Mutating a nanobody against serine and arginine rich splicing factor 11

The target is serine and arginine rich splicing factor 11 from Euteleosteomorpha, possibly a single domain of it. The site is a largely helical, hydrophobic surface bordered by acidic residues. All structures and binding effects here are computed predictions rather than measurements.

Target sequence: MNCTTNVVQVTNVSPSTTSEQMRMLFGFLGTIEELKLFPPDESPLPVTSRVCFVKFQESESVGVSQHLTNTVFVDRALIVVPFAEEGKSRAPSLMAESGPLPANRGL

Starting nanobody: QVQLVESGGGSVQAGGSLRLSCAASGSTSSIGVVGWFRQAPGKEREGVAALVRSIDITYYANSVKGRFTVSLDNAKNTVYLQMNSLKPEDTALYYCAASVAKEGMIFRPSFYQYWGQGTQVTVSA

Predicted complex (target, then binder):
């Protein structure tokens, strides 16, 4: 658990960044099983930043995606860290119940 | 269908610079991603940088970020790797690779269908 995860937390995401932009960026670092952007694209809430969770098919992508830390995307540098799936309701593992994600039940 | 030829390798002292070239020929319009890999003796081939043309973003391994820069000359079908502030641990055989895929894991060698034969970079202390 604490040494292996398929999920990254991405913070310092521009409020103008969409979930599709995040999918395009992270999709070249691994196959994405789920992606959640908070607040969602359609949210009217005024925020100064967004948080994105990306669940990859393979845990190798978690290590590789950390290469994007301090990379400017849209208007600010991203922070990418591994995310423990247990204990977080925002984690993409809850999203796996809504789709065909064979390894995400109980993650 | 696509041929890749690297050039520009050589020997330099630590702190020096080199510019590698990857000239592409053949059906190059289908290429969506160009990657640079390196392999030191006794080590596995590792991804160094990759340019994704569809989104115009270059990804860098943390070990080279801030020191290496990828650029593309479309008129010459050539991708460059500018290597600055070279260190002895950068010593390796450097490969250019190209992929027609529109998604996938760009730091994995299996993502790439076309490979050059490599150019040697040697950095002395």
């Amino acid at each position: 658990m604490n040494c292996t995860t398929n999920v990254v937390q991405v913070t310092n995401v521009s409020p103008s960044t969409t979930s599709e932009q995040m999918r395009m960026l992270f999709g070249f670092l691994g196959t994405i099983e789920e992606l959640k952007l908070f607040p969602p694209d359609e949210s009217p809430l005024p925020v100064t930043s967004r948080v994105c969770f990306v669940k990859f098919q393979e845990s190798e992508s978690v290590g590789v995606s950390q290469h994007l830390t301090n990379t400017v995307f849209v208007d600010r540098a991203l922070i990418v860290v591994p995310f423990a799936e247990e204990g977080k309701s925002r984690a993409p593992s809850l999203m796996a119940e809504s789709g065909p994600l064979p390894a995400n039940r109980g993650l | 269908q696509v041929q890749l030829v690297e050039s520009g390798g050589g020997s330099v002292q630590a702190g020096g610079s080199l510019r590698l070239s990857c000239a592409a020929s053949g059906s190059t319009s289908s290429i969506g991603v160009v990657g640079w890999f390196r392999q030191a003796p006794g080590k596995e081939r590792e991804g160094v940088a990759a340019l994704v043309r569809s989104i115009d973003i270059t990804y860098y391994a943390n070990s080279v970020k801030g020191r290496f820069t990828v650029s593309l000359d479309n008129a010459k079908n050539t991708v460059y790797l500018q290597m600055n502030s070279l260190k002895p641990e950068d010593t390796a055989l450097y490969y250019c690779a190209a992929s027609v895929a529109k998604e996938g894991m760009i730091f994995r060698p299996s993502f790439y269908q076309y490979w050059g034969q490599g150019t040697q970079v040697t950095v002395s202390a």

Numbering runs sequentially along each chain, without an antibody scheme. The binder's CDR2 loop meets target M24, L25 and F28, while CDR3 covers target F28, L29, V64 and H67. Each mutant is built on the current lead, initially this nanobody, and compared with it.

Binder Y59 touches target L25, L29 and L68, binder I106 touches target F28 and L29, and binder F107 touches target L29, V64 and H67. Does Y59W+I106D+F107Y leave binding unchanged? No, predicted binding falls sharply, and no reliable pose emerges. Burying aspartate may be costly, but the mutations' effects cannot be separated.

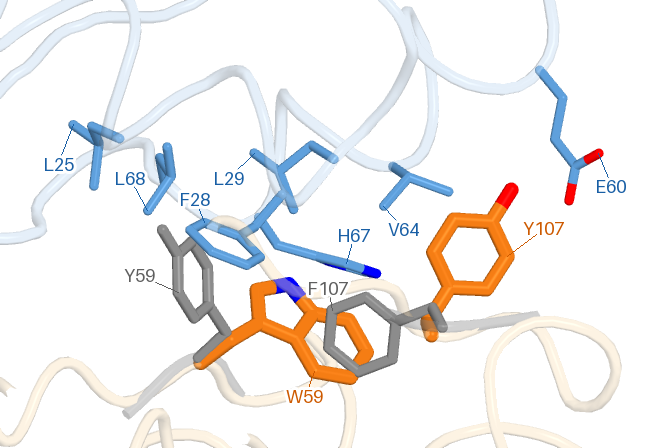
Y59W and F107Y are overlaid on the earlier pose near target L25, L29 and H67, with old side chains gray, new ones orange and target residues blue. In every panel, a dashed line is a polar contact in that particular model; the text follows the consensus of the predictions, so the two can differ.

In CDR3, F107 rests against target L29, V64 and H67. Does F107Y alone reduce affinity? No, predicted affinity increases, and this becomes the current lead. Tyrosine keeps the same partners, so contacts do not explain the gain, though its hydroxyl may suit the polar surroundings of target H67.

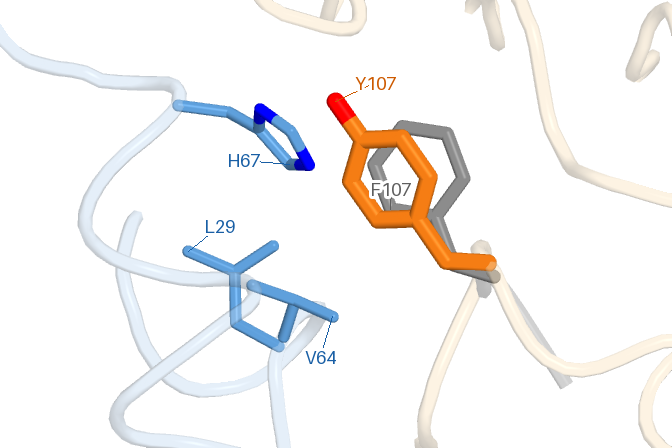
F107Y is shown with target L29, V64 and H67.

In CDR2, I57 touches target L25 and F73. Does I57V help or harm binding? Neither, really, in the prediction, so the current lead stands. Valine reaches both partners, suggesting that the extra carbon is dispensable.

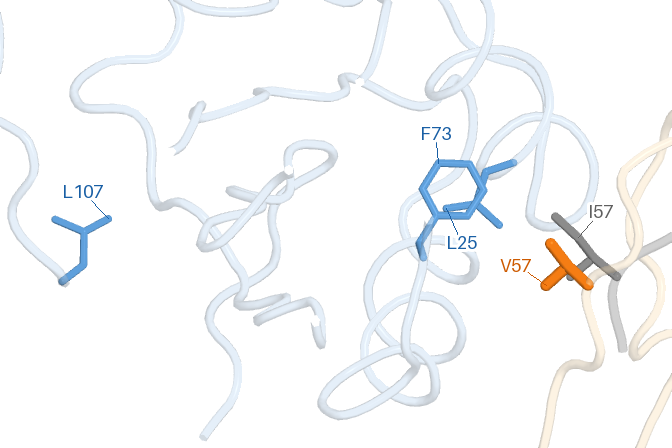
I57V is shown with target L25 and F73.

In CDR3, F111 grazes target F28. Would ordering F111W give a better binder? No, an equivalent one is expected, and phenylalanine stays. Tryptophan finds no lasting contact, so its larger ring apparently adds little here.

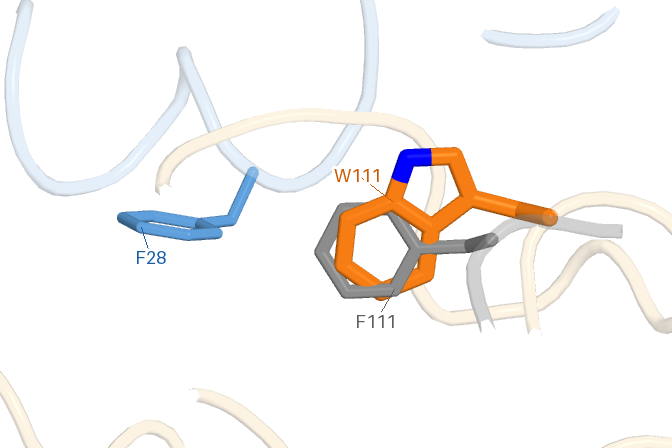
F111W is shown with target F28.

Binder Y107 lies against target L29, V64 and H67. Is Y107T worth pursuing? No, it is predicted to bind worse. Threonine only brushes target V64, and binder Y59 loses its hold on target L25 and L68. A short side chain probably cannot fill the ring's space.

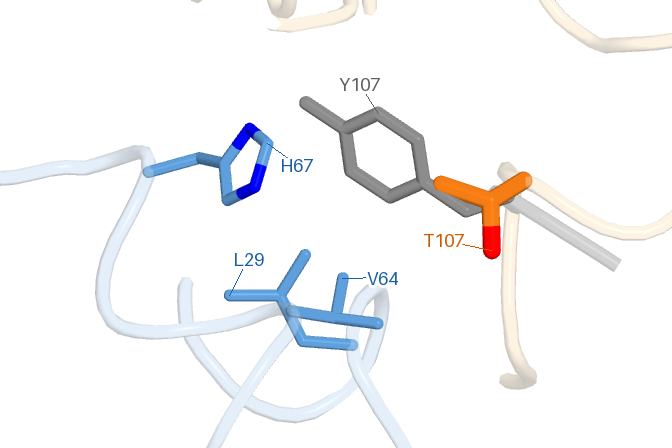
Y107T is shown with target L29, V64 and H67.

In CDR2, S54 skims target F28, I55 touches target M24 and F28, and Y59 hydrogen-bonds to the backbone of target L25. Would S54R+I55R+Y59F lose grip on the target? Yes, its modelled grip loosens greatly. R54 has no stable partner, R55 keeps only target M24, and F59 preserves the ring contacts without the hydrogen bond. Added charge, the missing hydroxyl or both could be responsible.

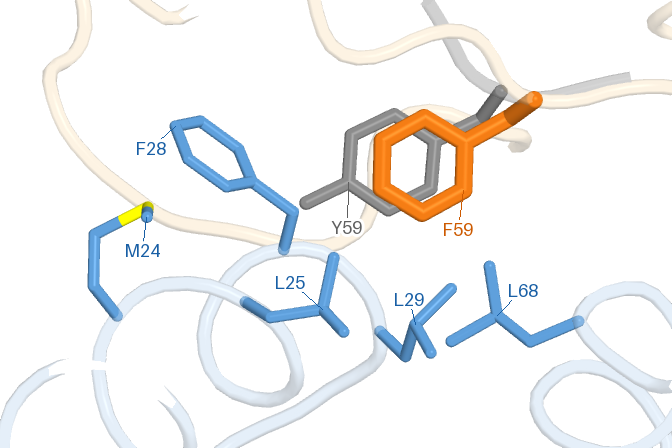
Y59F is shown with target M24, L25, F28, L29 and L68.

In CDR3, I106 nestles against target F28 and L29 and shares a backbone hydrogen bond with the former. Does I106M leave binding unchanged? No, computed binding drops steeply. Methionine holds target F28 but loses L29, and binder N62 loses its hydrogen bond to target H67. A flexible, unbranched chain may fill this spot poorly.

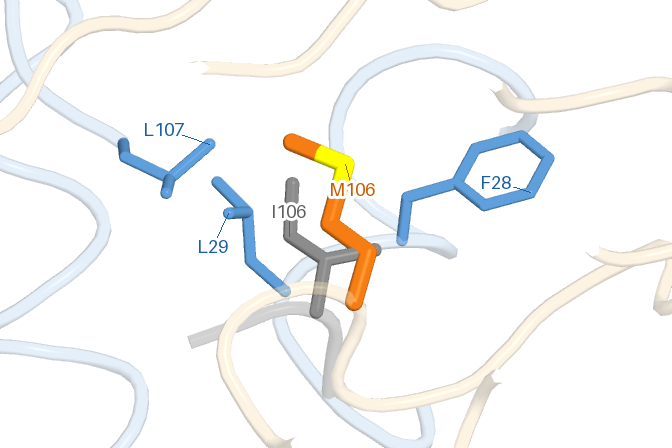
I106M is shown with target F28 and L29.

Besides its hydrogen bond, binder Y59 lays its ring against target L25, F28, L29 and L68. Does Y59H reduce affinity? No, predicted affinity seems steady, and the current lead is kept. Histidine touches target L29, H67 and L68 and hydrogen-bonds to the backbone of target V64, which may offset the lost interactions.

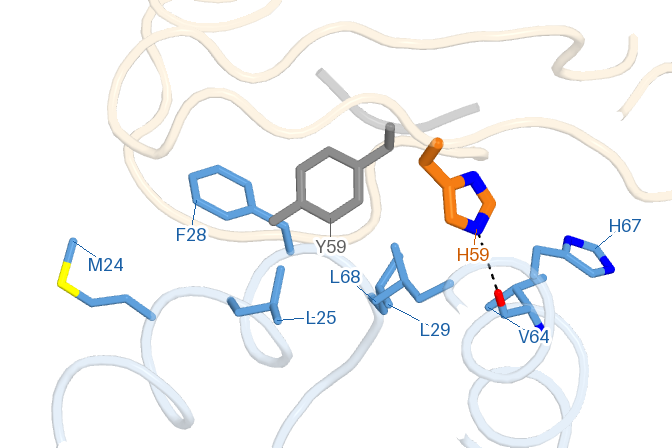
Y59H is shown with target L25, L29, V64, H67 and L68.

In CDR1, G32 has no persistent contact with the target. Does G32N help or harm binding? It is predicted to help, and joins F107Y in the current lead. Asparagine lightly brushes target F28, and binder F111 now settles against that ring. So little direct contact suggests an indirect effect, perhaps on loop shape.

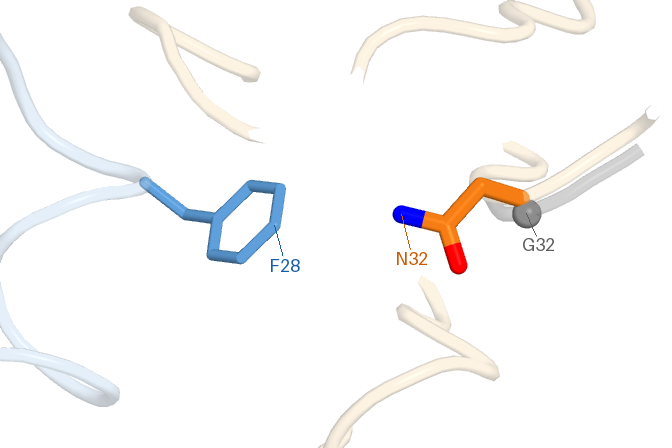
G32N is shown with target F28.

Binder Y107 still covers target L29, V64 and H67. Would ordering the reversion Y107F give a better binder? No, a worse one is expected. Phenylalanine keeps those partners, although binder F111 slips off target F28. The hydroxyl is thus favored in two backgrounds, with no hydrogen bond to the target to explain it.

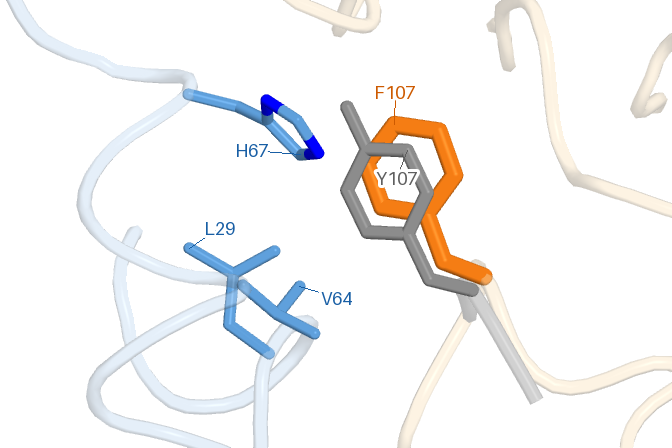
Y107F is shown with target L29, V64 and H67.

Binder N32 just reaches target F28. Is N32F worth pursuing? No, it is predicted to bind far worse. The new ring presses against target F28, while binder I55 loses its contact there. Bulk at this position may crowd out a more useful interaction.

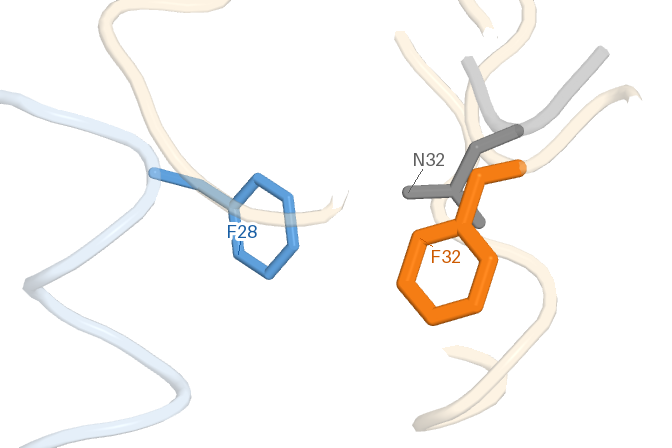
N32F is shown with target F28.

In CDR3, G104 forms backbone hydrogen bonds with target G27, L29 and G30. Would G104S lose grip? No, its modelled grip stays about the same, and glycine is retained. Serine keeps only the bond to target G27, suggesting that a small side chain fits and that the full network is not essential.

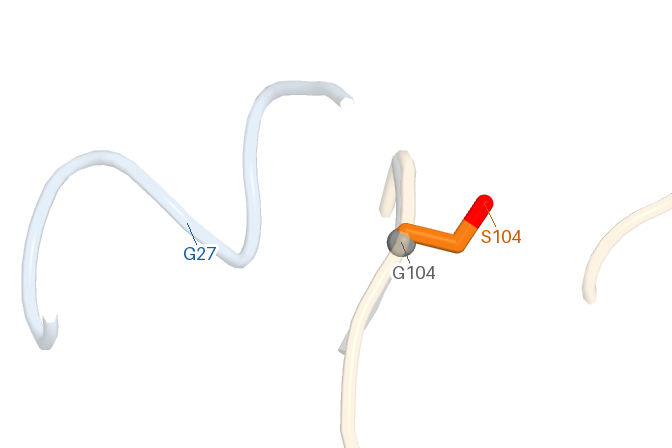
G104S is shown with target G27.

Binder Y59 spans target L25, F28, L29 and L68. Does Y59M leave binding unchanged? No, predicted binding goes down. Methionine keeps only target L29 and L68, the hydrogen bond to target L25 disappears, and the pose moves. Hydrophobicity alone apparently cannot replace a ring with a polar group.

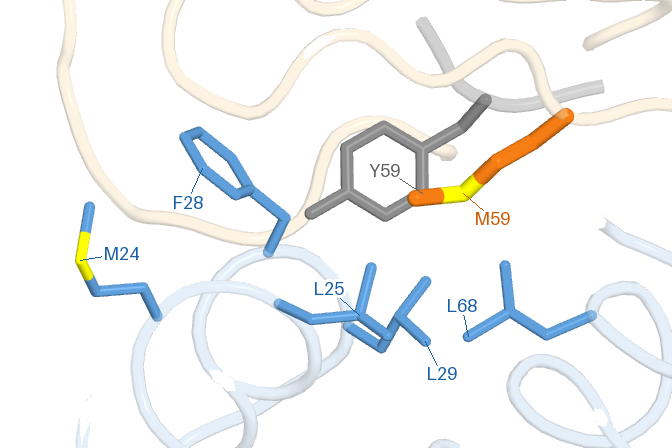
Y59M is shown with target L25, F28, L29 and L68.

In CDR2, V52 sits against target F28. Does V52E reduce affinity? Yes, predicted affinity decreases drastically, and the binder cannot be placed with confidence. Glutamate would probably have to shed water beside the nonpolar ring with nothing to balance its charge.

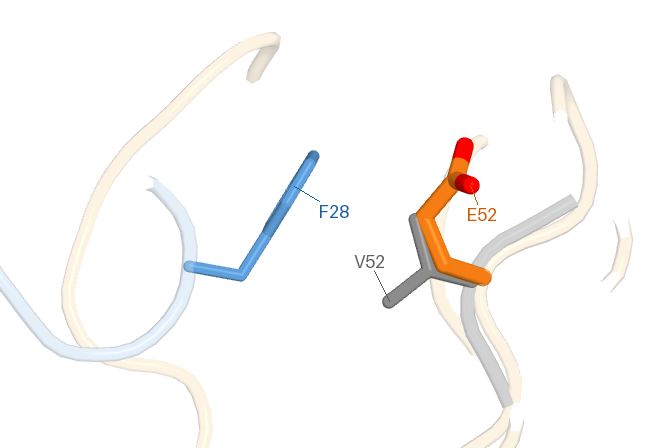
V52E is overlaid on the earlier pose beside target F28.

Binder Y59 lies among target L25, F28, L29 and L68. Does Y59R help or harm binding? It harms predicted binding severely, leaving no trustworthy pose. Arginine can donate hydrogen bonds, but its charge and flexibility likely suit this leucine-rich patch poorly.

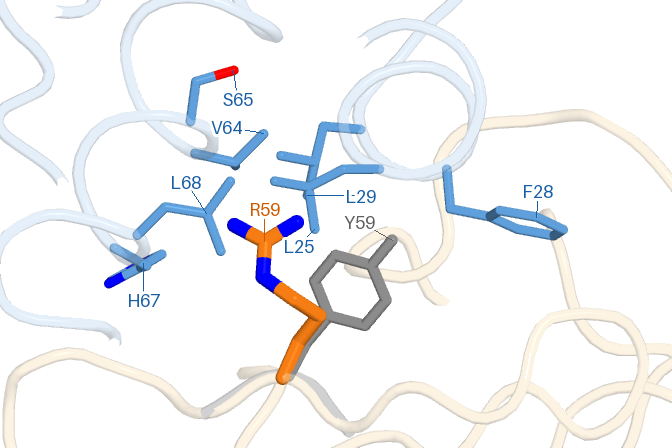
Y59R is overlaid on the earlier pose near target L25, F28, L29 and L68.

Binder I55 touches target M24 and F28, binder Y59 hydrogen-bonds to target L25, and binder I106 touches target F28 and L29. Would ordering I55E+Y59F+I106A give a better binder? No, a much worse one is expected. Glutamate loses target F28, phenylalanine loses the hydrogen bond, and alanine no longer reaches target L29. Any of these losses could contribute.

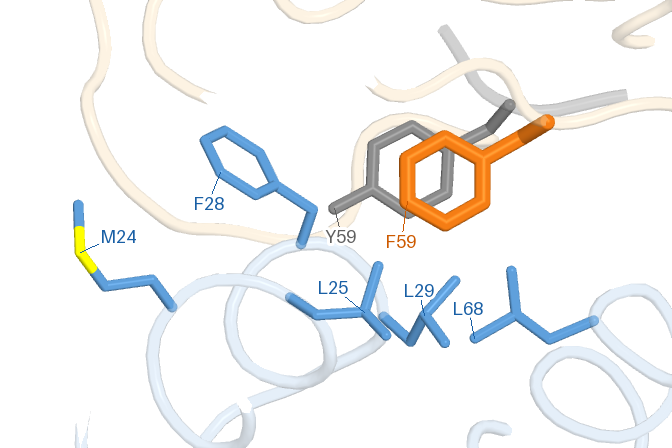
Y59F is shown with target M24, L25, F28, L29 and L68.

Binder G104 bonds to the backbone of target G27, L29 and G30. Is G104F worth pursuing? No, it is modelled to bind worse. Phenylalanine reaches target F28 but gives up those bonds, and binder F111 loses its contact. Unlike serine, it may be too bulky to let the backbones meet.

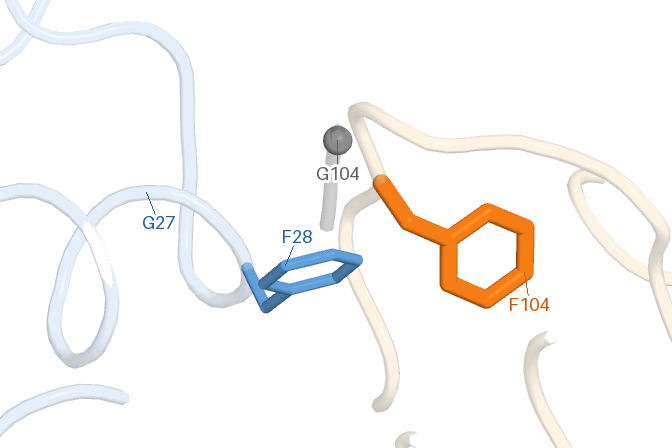
G104F is shown with target G27 and F28.

Binder I57 touches target L25 and F73, binder I106 touches target F28 and L29, and binder F111 touches target F28. Would I57V+I106L+F111W lose grip? No, its predicted grip tightens, making it the current lead. V57 only grazes its partners, L106 keeps its contacts and backbone bond, and W111 rests on target F28. The fit around that ring may improve, but the contacts do not show how. I57V and F111W are each neutral in an earlier background and I106L is never tested alone, so the gain belongs to the combination.

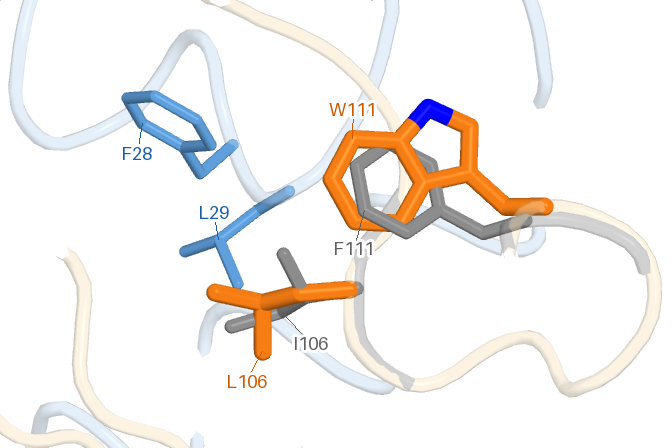
I106L and F111W are shown with target F28 and L29.

The best design overall carries G32N+I57V+I106L+F107Y+F111W. It is predicted to bind far better than the starting nanobody, with a confidently modelled interface.

Final sequence: QVQLVESGGGSVQAGGSLRLSCAASGSTSSINVVGWFRQAPGKEREGVAALVRSIDVTYYANSVKGRFTVSLDNAKNTVYLQMNSLKPEDTALYYCAASVAKEGMLYRPSWYQYWGQGTQVTVSA

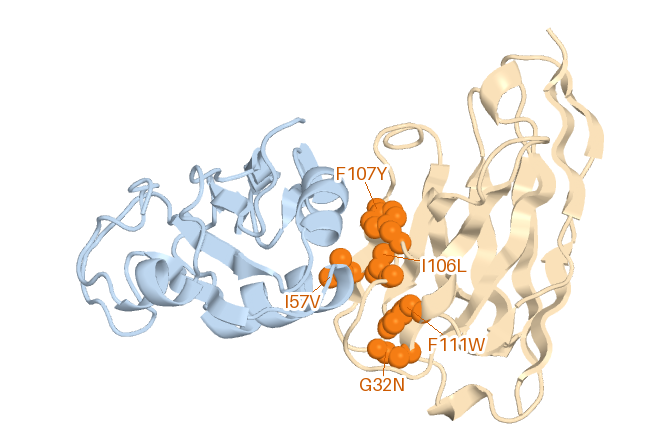
The final complex is shown with the target pale blue, the binder pale orange and side chains that differ from the start as orange spheres.

The predictions favor a binder that surrounds target F28 with hydrophobic side chains, here V33, V52, I55, L106 and W111. Binder position 106 does best with a branched aliphatic residue that also reaches target L29. They favor tyrosine or histidine at binder position 59, tyrosine at 107, asparagine at 32, and glycine or serine at 104, while 57 accepts isoleucine or valine. Binder M105 on target L29, binder R108 in salt bridges with target E58 and E60, and framework N62 and K65 bonded to target H67 complete the interface, though no mutant tests them.

On the binder, the predictions argue against charge facing the hydrophobic patch, particularly at 52 and 59, against bulky rings at 32 and 104, against methionine at 59 or 106, and against trading the ring at 107 for a short side chain.